Client: I have two sequences to work from, the target's and a starting nanobody's. The target is a DUF1684 domain-containing protein from Bacteroidota: MKTIVAALLICCFATVQAQNNYNDSIQQYLSKYVKEHEVVTGDNKKGFRFYAPNPAYRFVARFEKAADSKWFNMPTSGKIQKAFRIYGTLYFSKGDTAIQLPVYQSQSLLESPRYRENLFLPFTDLTSGDETYASGRYLDLKLGDIQNGRIVLDFNKAYNPYCAYVTGKYNCPIPPRANQLPIAVMAGEKTFSGHIVAE
The starting binder, which serves as the first parent: QVQLVESGGGLVQAGGSLRLSCTASGYTYDIELMAWYRQAPGKERELVAAIRETGRINYADSVKGRFTISRDNTKNTVSLQMDSLKPEDTAVYYCNAEALVPRKWSWLSFWGQGTQVTVSS

Computed backbone of the complex, before any changes:
Amino acid sequence: MKTIVAALLICCFATVQAQNNYNDSIQQYLSKYVKEHEVVTGDNKKGFRFYAPNPAYRFVARFEKAADSKWFNMPTSGKIQKAFRIYGTLYFSKGDTAIQLPVYQSQSLLESPRYRENLFLPFTDLTSGDETYASGRYLDLKLGDIQNGRIVLDFNKAYNPYCAYVTGKYNCPIPPRANQLPIAVMAGEKTFSGHIVAE
Amino acid sequence: QVQLVESGGGLVQAGGSLRLSCTASGYTYDIELMAWYRQAPGKERELVAAIRETGRINYADSVKGRFTISRDNTKNTVSLQMDSLKPEDTAVYYCNAEALVPRKWSWLSFWGQGTQVTVSS
């Protein structure tokens, strides 16, 4: 009994320490995101809002590459559309809810030597238009993040499109219907509470 | 601030030629697409021709074989050679450029002030 109780206490301490390290890692990531933000500047940066780091919204997803995908025009918040194709699908579960989440290649970025490895993951979820930006959020992935048919999908790094801070200037892709998640993603960036610039 | 400066518009008789030019200046972004649009009175603005940084070209069906788009990436200059002009080509021609804001999946679209092309019958 005492040996079992001691082993359980040691496991609890190790679990708490691992979660604290993860939370610190996310907070450092978000601090850098705010510091380096190119659209929100000066005191307006105080308007950034985030969920507390939560490892329950970090997944190891199965990746399945698309066999044959066509280019299509993804609508944006403005008048232009941008060509994308489905590169593959991410599979993961939240509780009993199984999720399939397409990830995209941009034709523009694929043609650029600097950005050809970038993958686009737009999404909406049950927080969209409530606690988070109404038009959805993004995650950045790269081809090299896929290892042995799996990829870390960490919604604690989800961020608002630039269109959440400035109206009338940027053209930001609108998440496709297939990227509307049937869960509440209570992680990452929340609705901006600062001054929204109209241009 | 990106500025697009157009030149080369004017009046020409049917069957004639004009060459439009547009230079992008003041940019800090990669210009991935340059294009010409036109708008006739009472009509919506329509794409005429587009050329990507890679050299890939698209033309509207109504101008194929008559118009030629070209681009100098080192000067960020786009040109539209317009041959065999018809009265139906009469419009204000606008230069357009699209730039990517890197790693943030955000695009900017810039427009020139337009240049009048008038084709008399």
Where does the binder sit, and what do the answers rest on?

Consultant: It sits on a mixed surface. Target strands supply Ile80, Lys82, Phe84, Leu119, Phe120, Tyr138 and Asp140; a helix supplies Gln107 to Glu111; loops add Tyr115, Tyr159 and Lys169 to Pro173. So there are greasy, aromatic and charged patches side by side. Nothing here is measured in a lab: the structures are modelled, and each effect is called from a structure prediction model's own score for the interface. Both chains are numbered sequentially, not by an antibody scheme. Each variant is compared with the parent, the best design so far.

Client: Start in CDR3. How would you characterise the impact of S106A plus S109G on the bound state?

Consultant: The bound state is predicted to be essentially unaltered, so the parent stays. Binder Ser106 lies against target Tyr162 and Tyr170, and Ala106 does the same. Position 109 only grazes target Ile80 and Asn171, with serine or glycine. Neither small side chain seems to be using its hydroxyl for much here, which may be why removing both costs little.

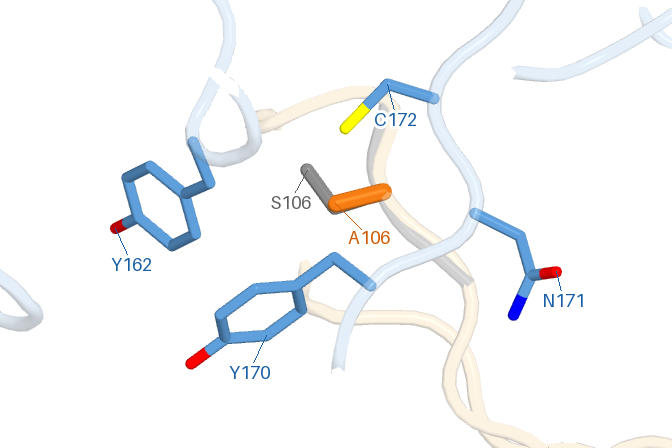
Close-up of S106A, old side chain gray, new one orange and target residues blue, including Tyr162 and Tyr170. Only one of the repeated predictions is pictured each time, with dashes for its possible hydrogen bonds; the description keeps to bonds found in a majority of the models.

Client: Does the binder bind the target better with W105S and S109F together?

Consultant: No, far worse by prediction, and the parent is kept. In the parent, binder Trp105 lies against target Phe84, Ser106, Leu109, Asn118, Leu119, Phe120 and Tyr138, and hydrogen-bonds to Asp140. The variant's complex is modelled too uncertainly to read any contacts for Ser105 or Phe109. A small polar serine probably cannot fill tryptophan's place, but the two replacements come together, so the blame cannot be divided.

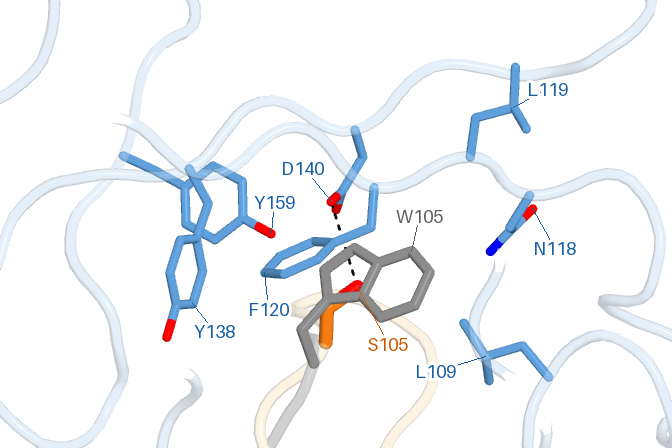
Close-up of W105S, with target residues including Leu119, Phe120, Tyr138 and Asp140.

Client: Take the same tryptophan alone, then. Is binding lost with W105F?

Consultant: Binding is predicted to decline, though less drastically, and the parent stays. Phe105 still covers target Phe84, Leu109, Phe120 and Tyr138, and touches Asp140, but the hydrogen bond to Asp140 goes, as does contact with Ser106, Asn118 and Leu119. Elsewhere, binder Glu32 loses its salt bridge with Lys82 and its hydrogen bond to Ser108. Phenylalanine is aromatic but smaller, and has no group to hydrogen-bond with, which likely explains part of the drop.

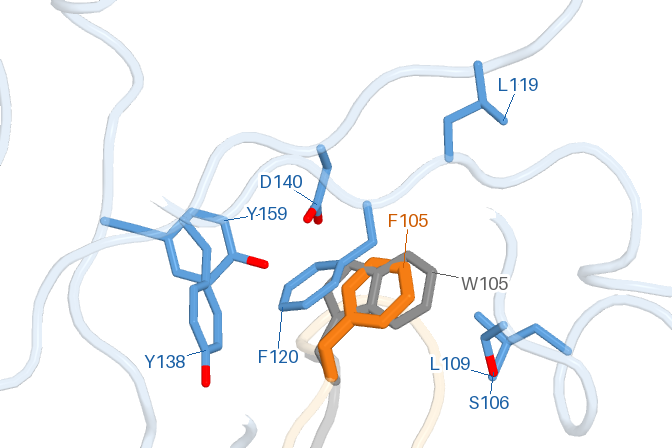
Close-up of W105F, with target residues including Leu109, Phe120, Tyr138 and Asp140.

Client: Could E98Q, also in CDR3, boost the binder's affinity for the target?

Consultant: Predicted affinity stays about level, so the parent is unchanged. Glu98 rests against target Ile80 and forms a salt bridge with Lys82. Gln98 keeps the Ile80 contact and hydrogen-bonds to Lys82 instead. Glutamine is close to glutamate in size and still polar, so it plausibly makes up for the lost charge. Some contacts shift nearby too: binder Arg52 gains hydrogen bonds to Gln107 and Ser108, while Leu100 loses its contact with target Leu109.

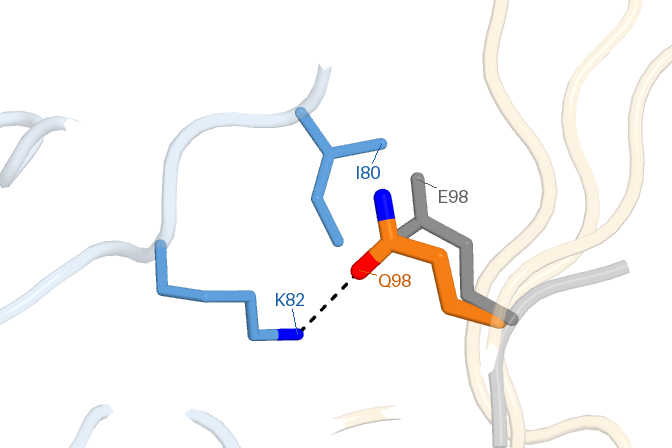
Close-up of E98Q, with target residues Ile80 and Lys82.

Client: Is the interaction with the target likely to be reinforced by T54H in CDR2 plus K104V in CDR3?

Consultant: Yes, the prediction is a plain improvement, and this variant becomes the parent. Thr54 touches only target Glu111; His54 reaches Ser112 as well. Lys104 lies against Tyr162, and Val104 against both Tyr159 and Tyr162. Histidine's greater size may help it span two residues, but nothing here separates its contribution from valine's.

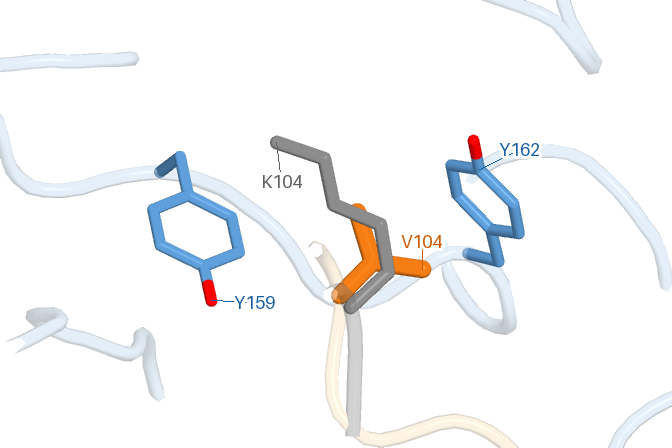
Close-up of K104V, with target residues Tyr159 and Tyr162.

Client: Compare the V104G plus S109L variant with that new parent: which binds the target more tightly?

Consultant: The variant, by prediction, and it takes over as parent. Gly104 gives up valine's contact with Tyr159 and only brushes Tyr138 and Tyr162. Binder Leu109, by contrast, now rests against target Ile80, where Ser109 had little to hold. Arg103 also settles against Glu38, and binder Ser106 swaps Tyr162 for Cys172. Pairing a greasy leucine with a greasy isoleucine is a plausible source of the gain, though the replacements are not tested apart.

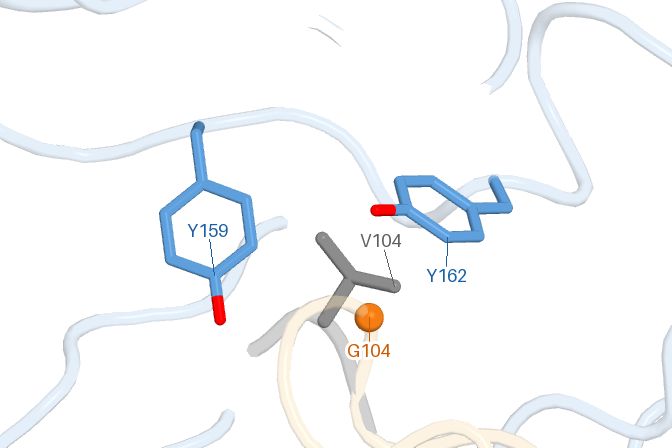
Close-up of V104G, with target residues Tyr159 and Tyr162.

Client: How would you characterise the impact of W107E, in CDR3, on the bound state?

Consultant: It is predicted to be severely destabilised, and the parent stays. Trp107 covers target Lys82, Phe84 and Pro173, while its backbone hydrogen-bonds with Asn171. Glu107 gains a salt bridge with Lys82 and a side-chain hydrogen bond to Asn171, but loses Phe84, Pro173 and the backbone bonds. Binder Glu32 also lets go of Lys82 and Ser108. A charged side chain is probably a poor substitute for a large aromatic one against Phe84 and Pro173, even with a new salt bridge.

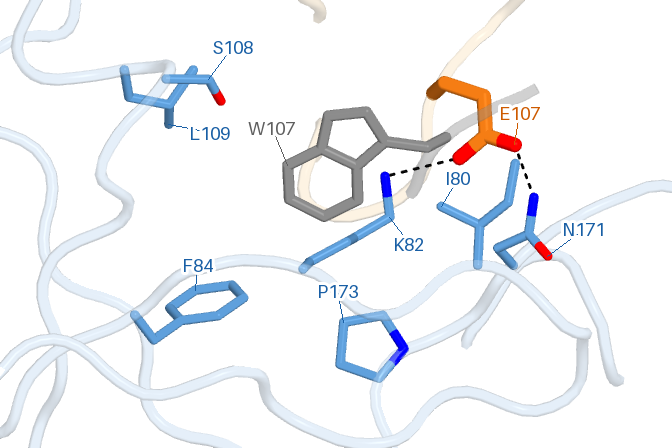
Close-up of W107E, with target residues including Lys82, Phe84, Asn171 and Pro173.

Client: Does the binder bind the target better with E32R in CDR1 and L108F in CDR3?

Consultant: No, much worse by prediction, so the parent holds. Glu32 forms a salt bridge with Lys82 and both hydrogen-bonds to and touches target Ser108. Arg32 keeps only a hydrogen bond to the backbone of Ser108. Phe108 still lies against Lys169 and Tyr170, just as leucine does. Placing a positive arginine where a glutamate faces a positive lysine is a likely problem, but the pair is not split, so phenylalanine is not cleared.

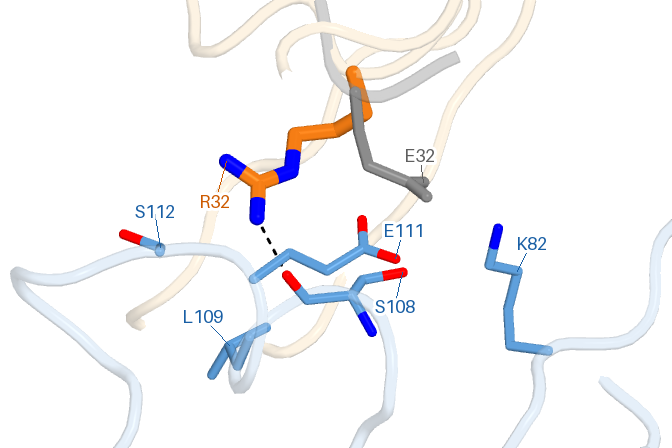
Close-up of E32R, with target residues including Lys82, Ser108 and Glu111.

Client: Is binding lost with Y29H in CDR1 plus L108S?

Consultant: It is predicted to weaken, and the parent remains. Tyr29 has no steady contact with the target, and His29 merely grazes Glu38. Leu108 rests against Lys169 and Tyr170; Ser108 replaces that with a hydrogen bond to the backbone of Lys169. Serine is probably too small and polar to cover this patch, though histidine's share remains unknown. Contacts from Arg103 to Glu38 and from binder Ser106 to Cys172 also disappear.

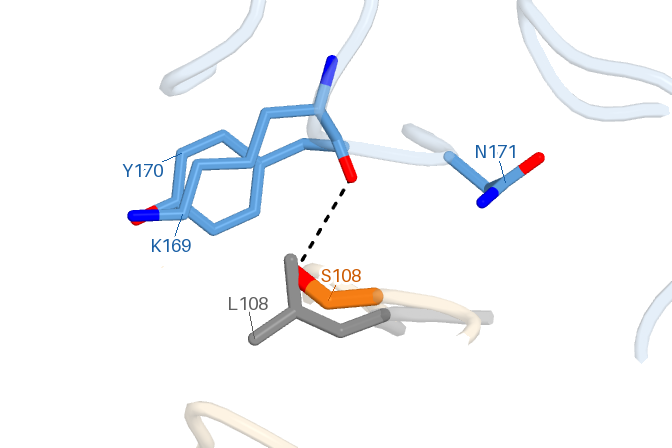
Close-up of L108S, with target residues Lys169, Tyr170 and Asn171.

Client: Could L108I, on its own, boost the binder's affinity?

Consultant: Probably not; predicted affinity stays level and the parent is unchanged. Ile108 lies against the same Lys169 and Tyr170 as Leu108. The two side chains match in size and greasiness, which fits the flat result. Around them, Tyr29 gains a hydrogen bond to Lys169 and Val101 a contact with Tyr170, while Trp105 loses target Ser106.

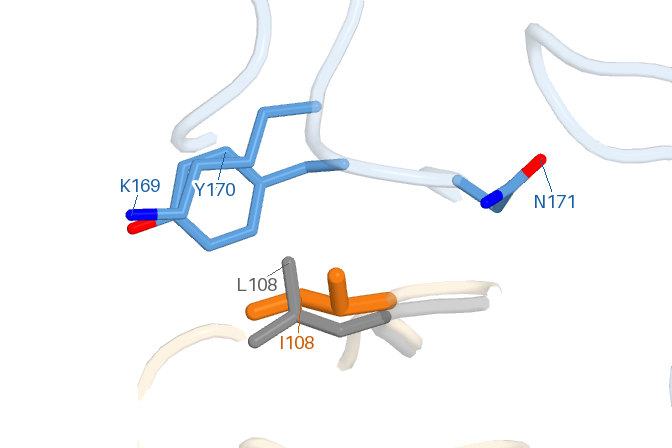
Close-up of L108I, with target residues Lys169, Tyr170 and Asn171.

Client: Is the interaction likely to be reinforced by H54N in CDR2 plus G104V in CDR3?

Consultant: No, it is predicted to be badly undermined, and the parent stays. Asn54 still touches Glu111 and adds a hydrogen bond to it, but loses His54's contact with Ser112. Val104 lies more firmly against Tyr162 than glycine does. Arg103 loses its contact with Glu38, and binder Ser106 its contact with Cys172. These changes look too modest to explain so large a drop, and the pair cannot be untangled.

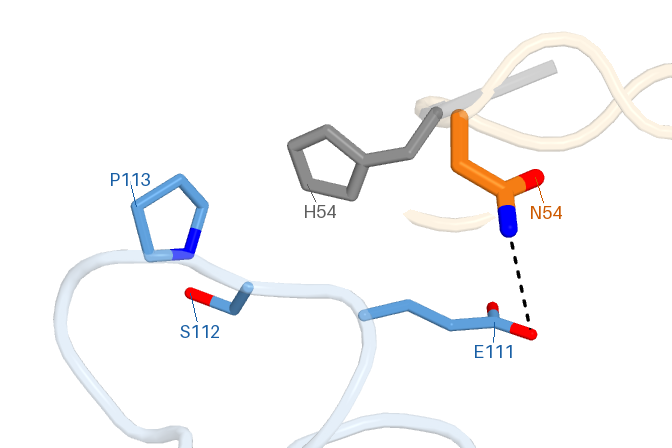
Close-up of H54N, with target residues Glu111, Ser112 and Pro113.

Client: Compare the L108M plus L109I variant with the parent: which binds more tightly?

Consultant: Neither, by prediction; they look equivalent, and the parent is kept. Met108 holds leucine's contacts with Lys169 and Tyr170. Ile109 still rests against target Ile80 and adds Asn171. All four side chains are greasy and of similar bulk, so the exchange is plausibly neutral.

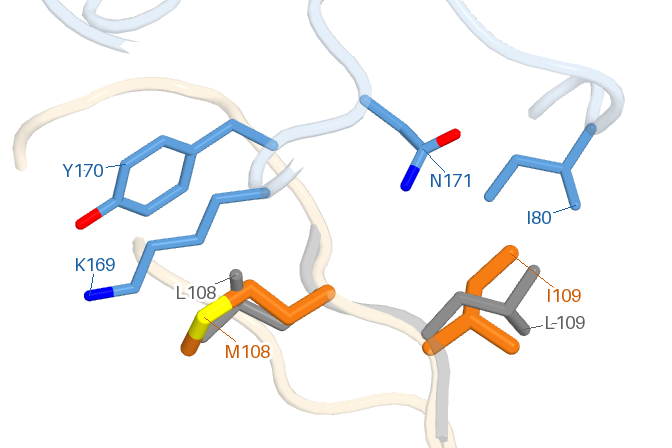
Close-up of L108M and L109I, with target residues Ile80, Lys169, Tyr170 and Asn171.

Client: How would you characterise the impact of R103S, in CDR3, on the bound state?

Consultant: The predicted bound state is about the same, and the parent stays. Arg103 forms salt bridges with target Glu36 and Glu38. Ser103 gives those up for hydrogen bonds to Glu38 and Tyr162. The new polar contacts may compensate for the lost charge pairing; either way, the arginine does not look essential.

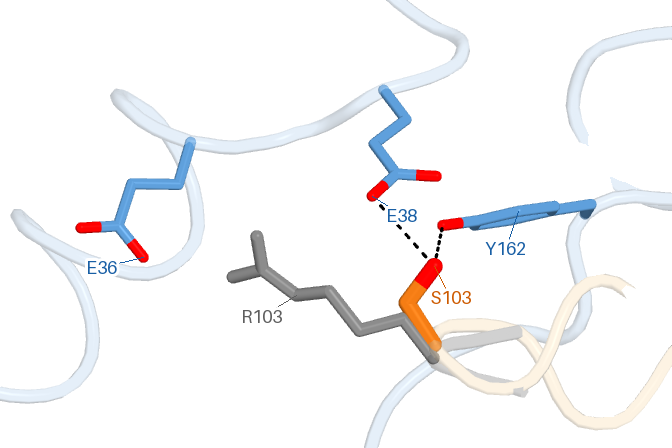
Close-up of R103S, with target residues Glu36, Glu38 and Tyr162.

Client: Does the binder bind better with S106W in CDR3?

Consultant: No, far worse by prediction, so the parent stays. Ser106 touches Tyr170 and Cys172. Trp106 drops Tyr170 but reaches Tyr138, Tyr159, Pro161, Tyr162 and Cys172, and Arg103 loses its salt bridge with Glu38. More contact does not mean a better interface here: tryptophan may simply be too bulky for a spot that suits serine.

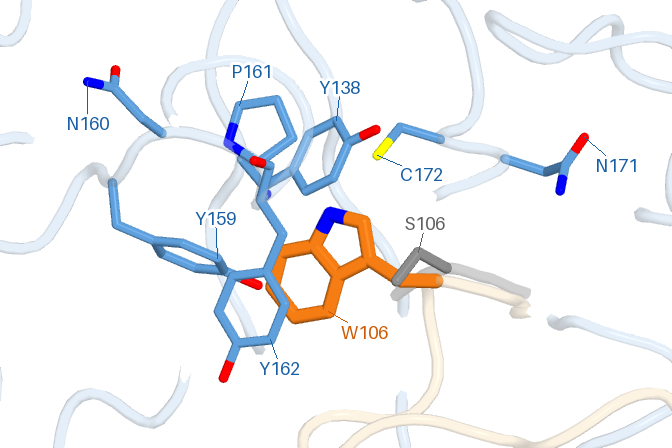
Close-up of S106W, with target residues including Tyr138, Tyr159, Tyr162 and Cys172.

Client: Is binding lost with L100E, also in CDR3?

Consultant: No, it is predicted to improve plainly, and this variant becomes the parent. Leu100 rests against target Leu109 and Tyr115. Glu100 keeps Leu109, leaves Tyr115 and hydrogen-bonds to Ser108. Tyr29 also gains a hydrogen bond to Lys169, while Glu32 loses its salt bridge with Lys82 and its hydrogen bond to Ser108. A polar side chain near Ser108 probably suits this edge better than a purely greasy one.

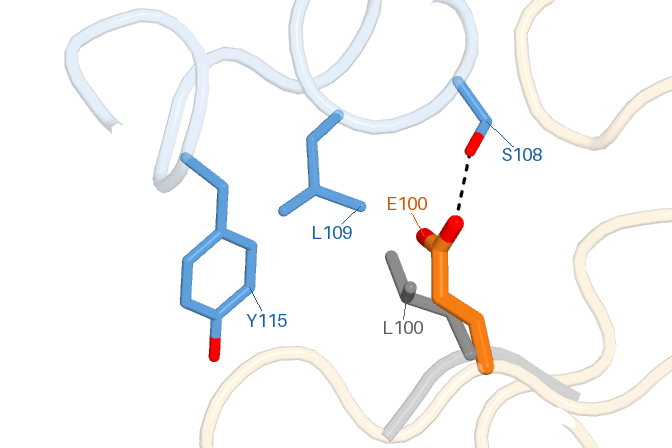
Close-up of L100E, with target residues Ser108, Leu109 and Tyr115.

Client: Could R56T in CDR2 plus S106P in CDR3 boost affinity further?

Consultant: No, it is predicted to fall sharply, and the parent stands. Arg56 rests against Gln107 and forms a salt bridge with Glu111; Ser106 touches Tyr170. The variant's complex is too uncertain to show what replaces them. Neutral threonine cannot form that salt bridge, a likely cost, but proline's part cannot be separated.

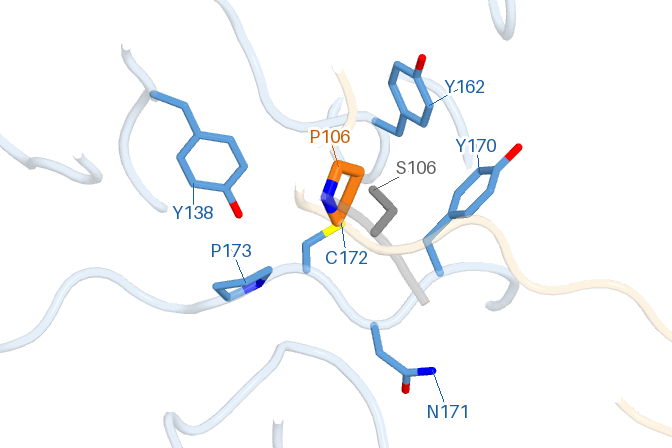
Close-up of S106P, with target residues including Tyr162, Tyr170 and Cys172.

Client: Which design is the best overall, then?

Consultant: The L100E variant, which carries T54H, L100E, K104G and S109L relative to the start. It is predicted to be far better than the starting design, with a confidently modelled interface: QVQLVESGGGLVQAGGSLRLSCTASGYTYDIELMAWYRQAPGKERELVAAIREHGRINYADSVKGRFTISRDNTKNTVSLQMDSLKPEDTAVYYCNAEAEVPRGWSWLLFWGQGTQVTVSS

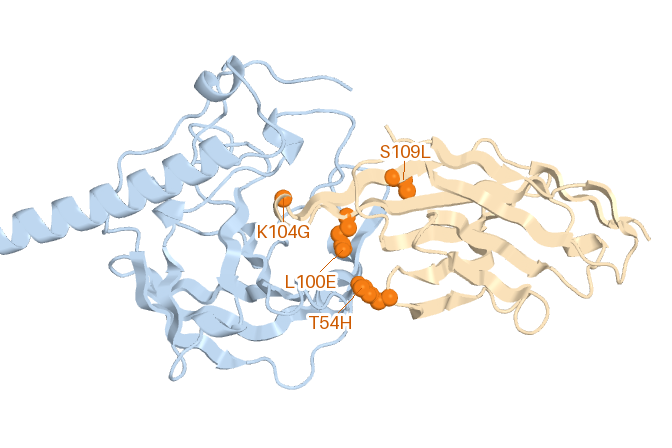
The whole final complex, target pale blue and binder pale orange, with the side chains that differ from the start as orange spheres.

Client: What does this target want from a binder?

Consultant: The predictions favor two large aromatics at the core. Trp105 covers the patch around Phe84, Phe120 and Tyr138 and hydrogen-bonds to Asp140; even phenylalanine is predicted to be worse. Trp107 covers Phe84 and Pro173, and glutamate there is strongly disfavored.

Beside them, position 108 wants a greasy side chain against Lys169 and Tyr170: isoleucine matches leucine, methionine looks equivalent in a pair, and serine sits in a weaker pair. Position 109 appears to favor leucine or isoleucine against Ile80, though neither is tested alone.

At the charged rim, Glu98 or glutamine suits Lys82, and Glu100 suits Ser108. Keeping Arg56 opposite Glu111 and avoiding arginine at position 32, near Lys82, are sensible but less certain, since both come from paired replacements. His54 arrives in an improved pair, and asparagine there features in a much poorer one. Position 103 tolerates arginine or serine.

Keep position 106 small: serine serves, alanine looks neutral in a pair, and tryptophan is strongly disfavored. Position 104 stays unresolved, because valine and glycine each appear in an improved pair, and the return to valine comes in a poor one. Above all, the predictions favor matching the local patch over adding contacts for their own sake.